# Mutational analysis of a nanobody against a DUF6083 domain-containing protein

The target is a DUF6083 domain-containing protein from Streptomyces venezuelae, and the sequence used may represent one domain of it. The binding site combines loops with neighboring helices.

Target sequence: MASVDGKDLWRTGQDESHPDTCPKCRLPWEPVPTDDHDWIMLEPDFSSPAHTVPPRQRWYLRQGWAVQDDSCPKPGQQCRIPHALACPDQELPDLWRWLTALRKDNLRKAQRLF

Starting nanobody (VHH): QVQLVESGGGLVQPGRSLRLSCAASGYPLSTFLTAWYRQAPGKQRELVASILFSGSTDYADSVKGRFTISRDNGKNTVYLQMNSLKPEDTAVYYCNVNDDEYWGQGTQVTVSS

Residues are numbered sequentially along each chain, without an antibody numbering scheme. All structures and binding outcomes described here are computed rather than measured.

At the outset, the binder's CDR1 lies over the target's Ser47, Ser48 and Pro49. CDR2 spans Asp45, Phe46, Leu102 and Asp105, while CDR3 reaches His51, Thr52, Arg97 and Trp98. Mutated residues always belong to the binder and their contact partners to the target. Each step modifies the current lead, initially the starting nanobody.

Step 1. Consider Y27N, S54Y and D100Q together: relative to the current lead, predicted affinity is lowered. In the lead, Tyr27 of CDR1 rests on the target's Pro49, Ser54 of CDR2 hydrogen-bonds to Asp105, and Asp100 of CDR3 hydrogen-bonds to His51. The variant cannot be placed reliably, so its contacts are unknown. Removing a ring and crowding a small polar position could both contribute.

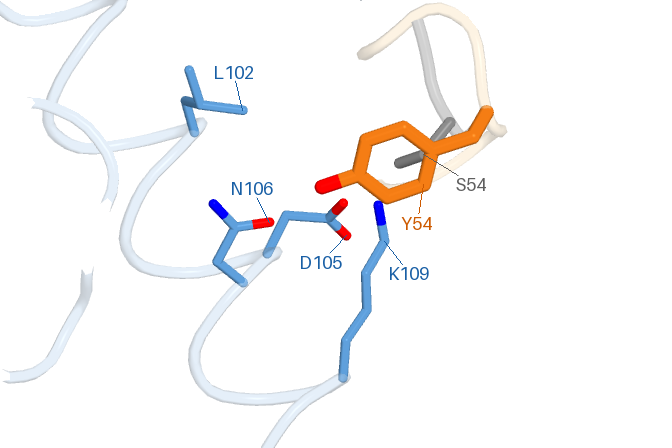
S54Y, laid onto the earlier design's pose near the target's Leu102, Asp105 and Lys109, with the old side chain gray, the new one orange and target residues blue. Here and below, any dashes link polar atoms that lie close in one sampled model; the discussion ignores those that don't recur across predictions.

Step 2. Introduced into this binder, T31S, F32L and D100Y are a predicted setback for binding. In CDR1, Thr31 only grazes the target, whereas Phe32 covers Ser47, Ser48, Pro49 and Gln78. That ring is replaced along with the carboxylate that bonds to His51. No dependable binding mode emerges to show which change matters.

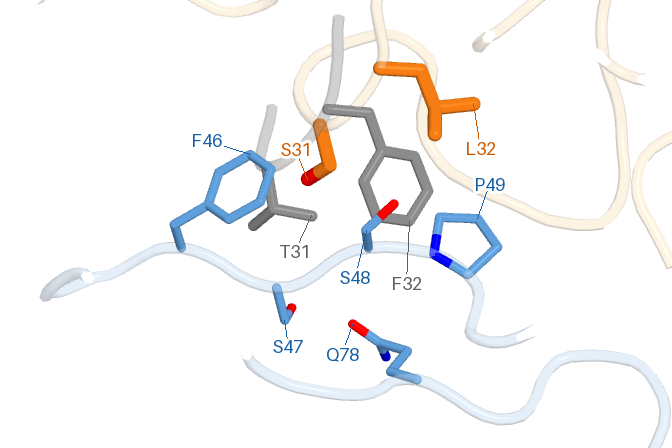
F32L and T31S beside the target's Phe46, Ser47, Ser48, Pro49 and Gln78.

Step 3. With T31M and F53V, the modelled interaction with the target suffers. Phe53 of CDR2 lies against the target's Asp45, Phe46 and Leu102, a surface that a short, branched valine may cover poorly, while methionine adds length at a marginal contact. The variant's placement is too uncertain to test either idea.

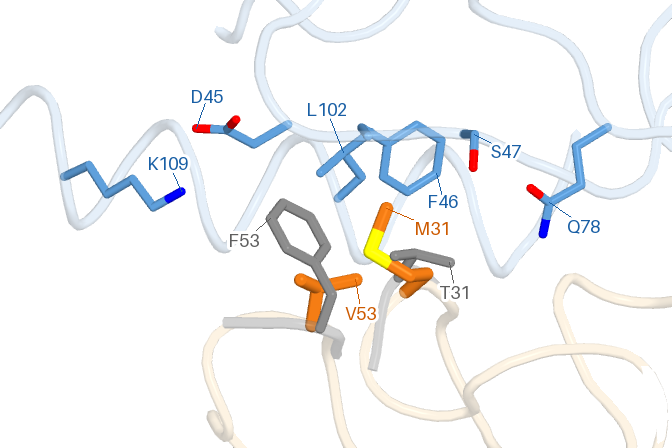
F53V and T31M near the target's Asp45, Phe46, Ser47 and Leu102.

Step 4. The combination of F32T, F53I and N98D is likely detrimental to binding. Both phenylalanines give way to β-branched residues. In CDR3, Asn98 hydrogen-bonds to the target's Ser48 and nestles against Pro49, Thr52 and Trp98, where the charge of aspartate may be costly to bury. The model again settles on no trustworthy arrangement, and the starting sequence remains the lead.

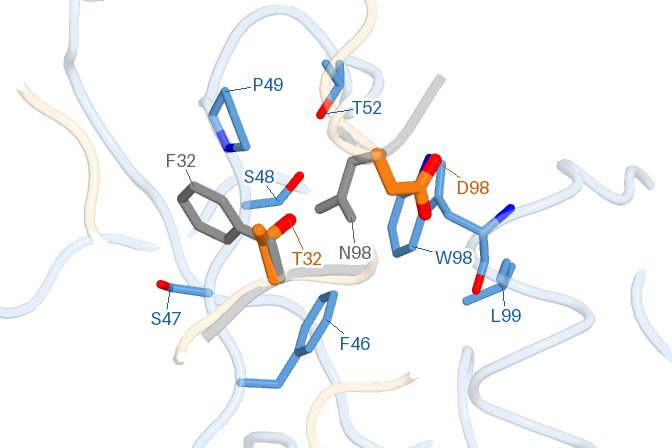
N98D and F32T, laid onto the earlier design's pose, with the target's Ser47, Ser48, Pro49, Thr52 and Trp98.

Step 5. The affinity of the F32S, F53N and D100Y variant probably rises far above that of the current lead. Ser32 trades broad aromatic contact for a hydrogen bond to the backbone of the target's Ser47. Asn53 bonds to the backbone of Asp45 while still touching Phe46. Tyr100 gives up the bond to His51, but lies against Pro49 and bonds to the backbone of Gly76. The binder's unchanged Tyr27 also gains backbone bonds to Ser47 and Ser48.

Compact polar residues plausibly suit this loop because its backbone offers hydrogen-bonding partners that phenylalanine cannot satisfy. No single mutation can take the credit, and D100Y also appears in step 2, so context evidently matters. All three are carried forward.

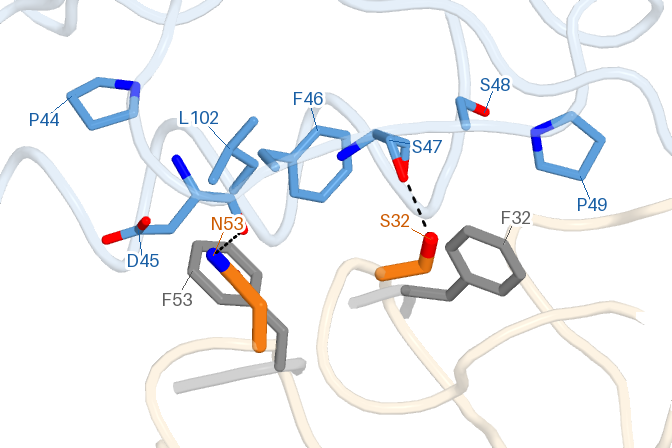
F32S and F53N against the target's Asp45, Phe46, Ser47 and Ser48.

Step 6. For T31N with N98Q, the predicted effect on binding is favorable. Asn31 preserves the main-chain bond that Thr31 makes to the target's Ser47, and exchanges a side-chain bond there for contact with Asp45 and Phe46. Gln98 retains the bond to Ser48 and the contacts with Pro49 and Trp98, adds Phe46 and Thr52, and bonds to Trp98 through its own backbone. Its extra methylene may let it fill this space better. Both mutations enter the lead.

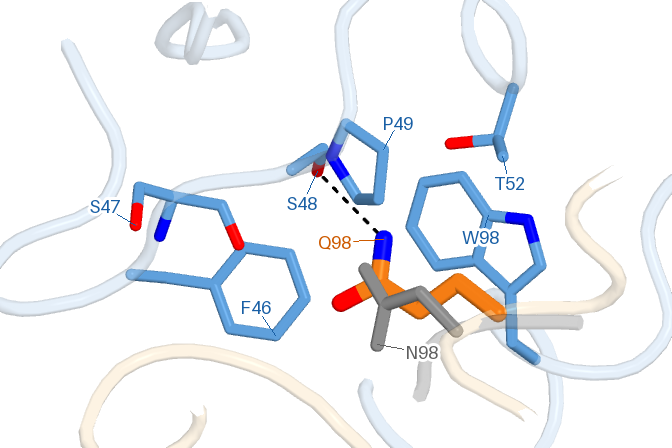
N98Q among the target's Phe46, Ser48, Pro49, Thr52 and Trp98.

Step 7. Consider S32P with Y100L: predicted affinity is sharply lowered. Proline has neither a hydroxyl nor a backbone NH to donate, and the bond from position 32 to the target's Ser47 disappears, as does the main-chain bond from neighboring Asn31. Leu100 still meets Pro49 and Thr52 but no longer reaches His51. A distorted CDR1 and the missing ring are both plausible causes.

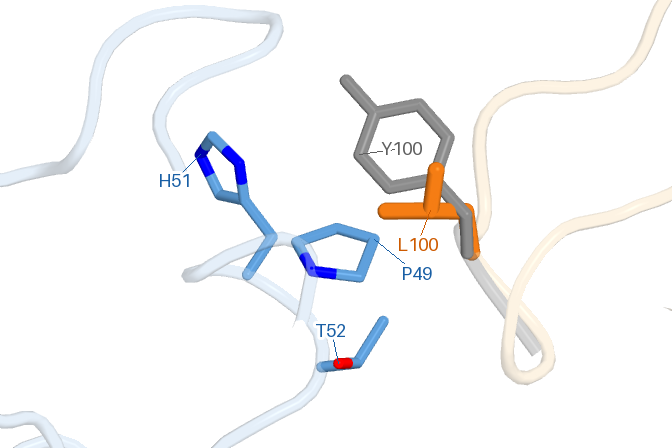
Y100L near the target's Pro49, His51 and Thr52.

Step 8. Introduced alone, the reversion N31T is predicted to be a neutral change for binding. Threonine loses contact with the target's Asp45 and Phe46, gains a hydrogen bond to Gln78, and keeps the main-chain bond to Ser47, which either residue can supply. This points to N98Q as the main source of the gain in step 6. The lead retains Asn31.

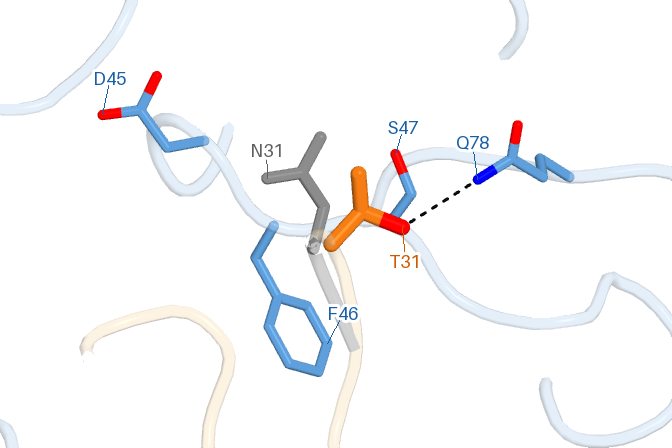
N31T beside the target's Asp45, Phe46, Ser47 and Gln78.

Step 9. With N53I and D58R in CDR2, the computed interaction suffers greatly. Isoleucine lacks the amide with which Asn53 engages the target's Asp45 backbone, and arginine reverses the charge of Asp58, which forms a salt bridge with Lys104. Either could be disruptive, but no credible complex is obtained to distinguish them.

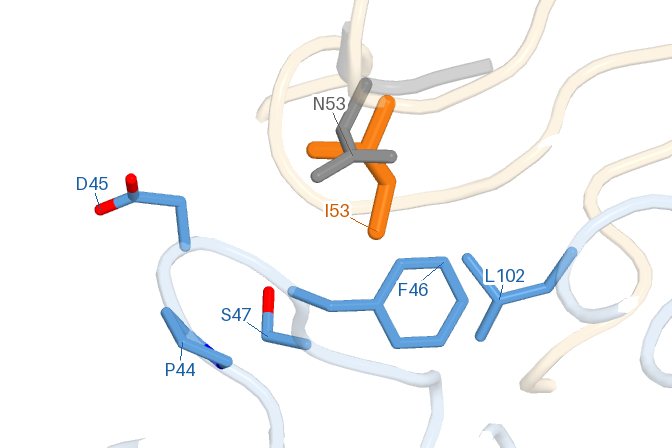
N53I, laid onto the earlier design's pose, near the target's Asp45, Phe46 and Leu102.

Step 10. The reversion Q98N is likely detrimental to binding relative to the current lead. The shorter amide still bonds to the target's Ser48 and touches Pro49 and Trp98, but falls short of Phe46 and Thr52. The binder's Ser32 also loses its bond to Ser47. This single change supports the inference that glutamine's reach matters, so Gln98 stays.

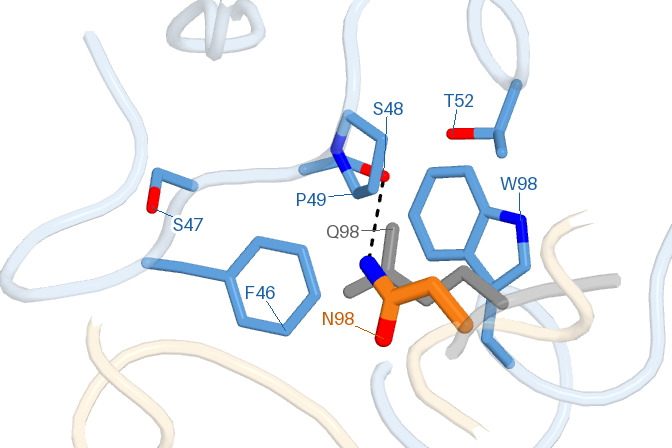
Q98N with the target's Phe46, Ser48, Pro49, Thr52 and Trp98.

Step 11. The affinity of the Y100F variant probably stays level with the current lead. Phenylalanine covers the target's Pro49, His51 and Thr52 as tyrosine does, suggesting that the ring matters more than the hydroxyl. The salt bridge from the binder's Asp58 to Lys104 vanishes without apparent cost. Tyr100 is kept.

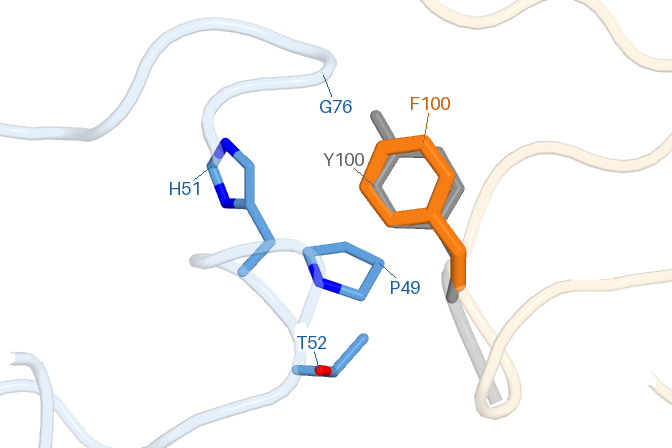
Y100F against the target's Pro49, His51, Thr52 and Gly76.

Step 12. For N53Q, D58N and V97W, the predicted effect is strongly unfavorable. The amide that bonds to the target's Asp45 is lengthened, the charge facing Lys104 is removed, and a bulky indole replaces Val97 of CDR3, which touches Pro49. Crowding is conceivable, but the variant has no reliable placement from which to judge.

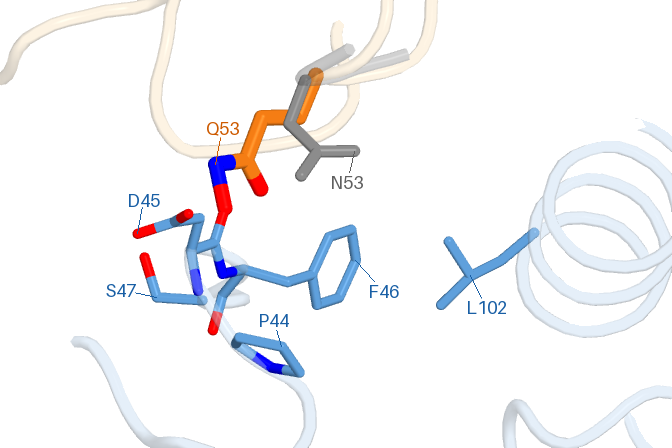
N53Q near the target's Pro44, Asp45, Phe46 and Leu102.

Step 13. Consider Y27Q with Y100E: affinity is expected to be lowered. Tyr27 spans the target's Ser48, Pro49, Gly76 and Gln78, of which glutamine keeps only Gln78. Glu100 retains His51 but leaves Pro49 and Thr52. The target's proline thus loses both aromatic partners, and flexible polar chains seem poor substitutes against its nonpolar ring.

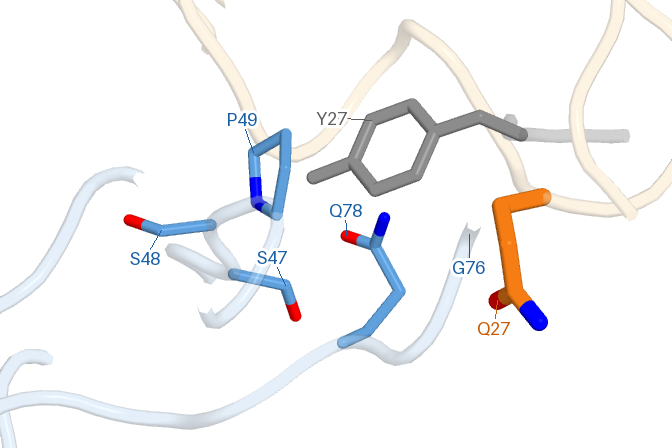
Y27Q beside the target's Ser48, Pro49, Gly76 and Gln78.

Step 14. Introduced together, Y27T, S32T and Y100Q are a predicted setback for binding. Thr27 hydrogen-bonds to the target's Gln78 and Gln100 to His51, but neither covers Pro49. Thr32 merely brushes the loop and lacks serine's bond to Ser47. The new polar contacts apparently fail to compensate, even with the binder's N-terminus now reaching His51 and Pro49.

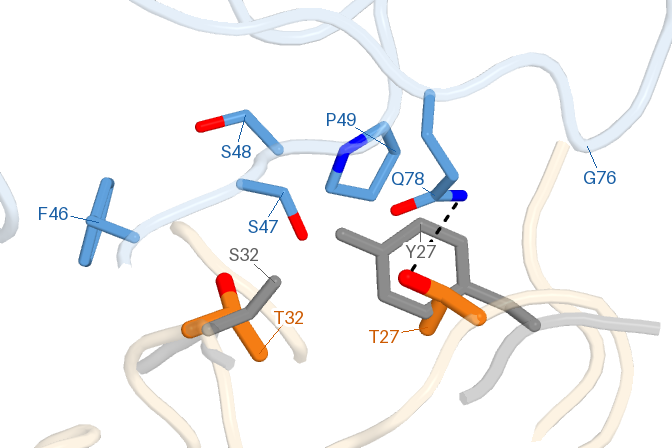
Y27T and S32T near the target's Ser47, Pro49, Gly76 and Gln78.

Step 15. With Y27L, L33I and L52I, the modelled interaction suffers markedly. Leu27 only skims the target's Pro49 and Gly76. In CDR1, Ile33 adds Phe46 and Leu102 to leucine's contact with Trp98, while in CDR2, Ile52 keeps Asp105 but loses Leu102. The binder's Ser32 and Gln98 also lose contacts with the target loop. All three replacements are hydrophobic, so shape is a likely issue, though their effects cannot be separated.

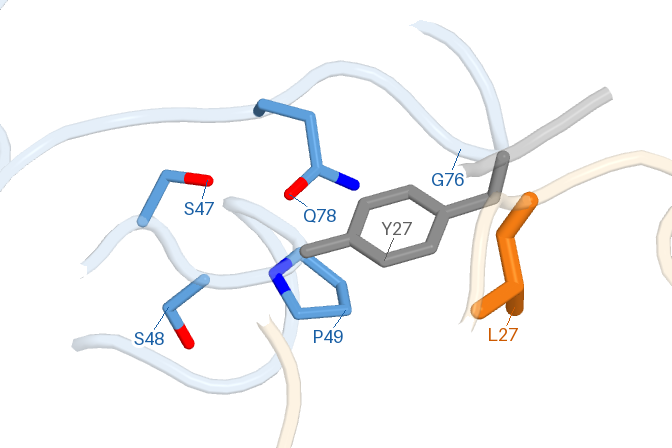
Y27L with the target's Ser48, Pro49, Gly76 and Gln78.

Step 16. L33W is likely beneficial for binding relative to the current lead. Where Leu33 touches only the target's Trp98, tryptophan extends across Arg97, Trp98 and Ala101. Its broad indole presumably covers this helical face more fully, outweighing the loss of the backbone bond from the binder's Gln98 to Trp98. Trp33 joins the lead.

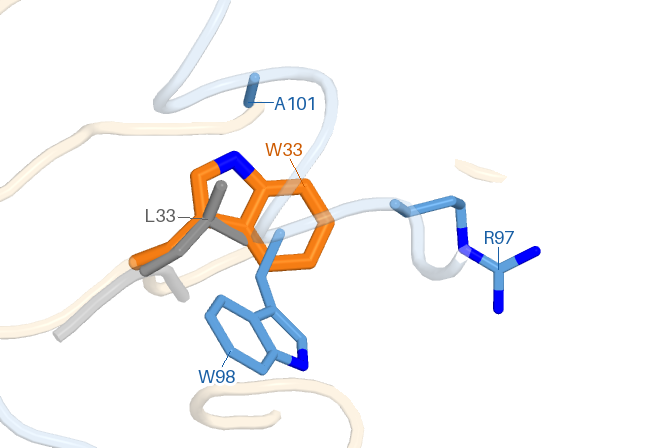
L33W against the target's Arg97, Trp98 and Ala101.

Step 17. The affinity of the Y100K variant probably sinks far below the current lead. Tyrosine's contacts with the target's Pro49, His51 and Thr52 are lost, along with its bond to the Gly76 backbone. Lysine instead brings a positive charge close to Arg97, so repulsion likely compounds the loss of the ring.

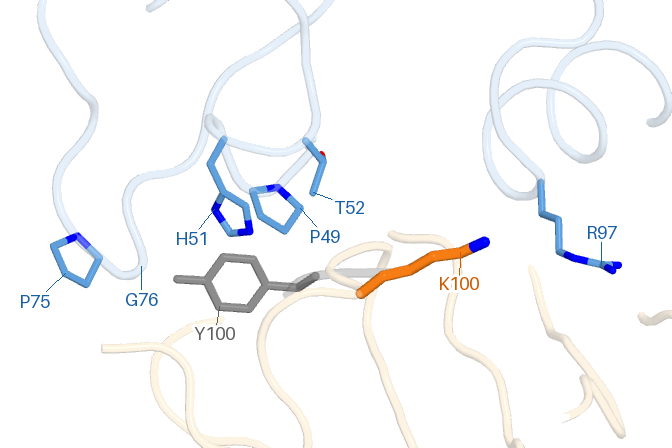
Y100K near the target's Pro49, His51, Gly76 and Arg97.

Step 18. For Q98G, the predicted effect on binding is strongly unfavorable. Glycine removes the side chain that bonds to the target's Ser48 and sits among Phe46, Pro49, Thr52 and Trp98. No convincing complex is found, consistent with an emptied central contact or a more flexible CDR3.

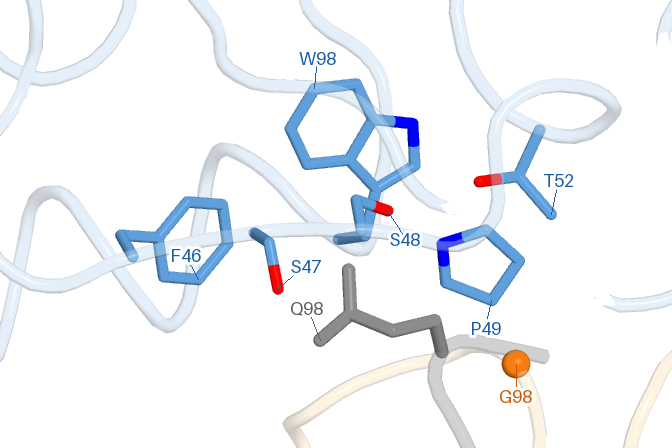
Q98G with the target's Phe46, Ser48, Pro49, Thr52 and Trp98.

Step 19. Consider P28G, N53G and S54I: predicted affinity is lowered. In CDR1, Gly28 replaces proline's contact with the target's Gln78 by a backbone hydrogen bond. Gly53 loses the bond to Asp45 and makes only faint contact, while Ile54 abandons the bond to Asp105 and leans on Asp45. Losing these polar links from CDR2 may explain the result, although the mutations are not isolated.

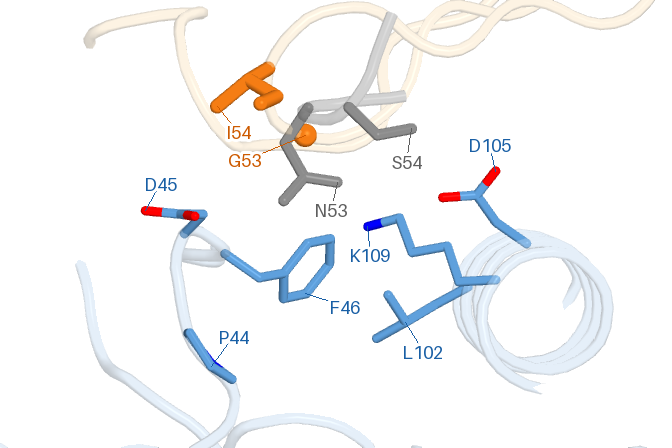
N53G and S54I near the target's Asp45, Phe46, Leu102 and Asp105.

The best design overall is the lead from step 16, carrying T31N, F32S, L33W, F53N, N98Q and D100Y. Its interface is modelled with confidence, and it is predicted to bind far better than the starting nanobody.

Final sequence: QVQLVESGGGLVQPGRSLRLSCAASGYPLSNSWTAWYRQAPGKQRELVASILNSGSTDYADSVKGRFTISRDNGKNTVYLQMNSLKPEDTAVYYCNVQDYEYWGQGTQVTVSS

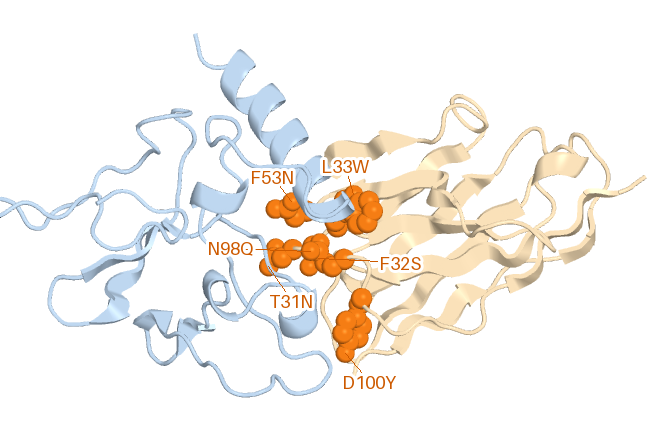
The whole final complex, with the target pale blue, the binder pale orange and side chains that differ from the start as orange spheres.

For this target, the predictions favor glutamine at binder position 98, reaching Phe46 and Thr52 while bonding to Ser48, and tryptophan at 33, covering Arg97, Trp98 and Ala101. Position 100 calls for an aromatic ring against Pro49, His51 and Thr52, with tyrosine and phenylalanine comparable. Single mutations support each of these choices.

Combined mutations suggest keeping tyrosine at 27, also against the target's Pro49, and compact polar residues facing the backbone of the Asp45–Ser47 loop: serine at 32 and asparagine at 53. Position 31 accepts asparagine or threonine. The final model also retains hydrogen bonds from the binder's Ser54 and Ser56 to Asp105, and engages Arg97 through a hydrogen bond from framework Tyr37 and a salt bridge from Asp99.

The predictions most clearly disfavor shortening the side chain at 98 and placing lysine at 100, near the target's Arg97. Less certainly, they argue against removing the rings around Pro49, putting proline or threonine at 32, and giving up the hydrogen bonds made by positions 53 and 54.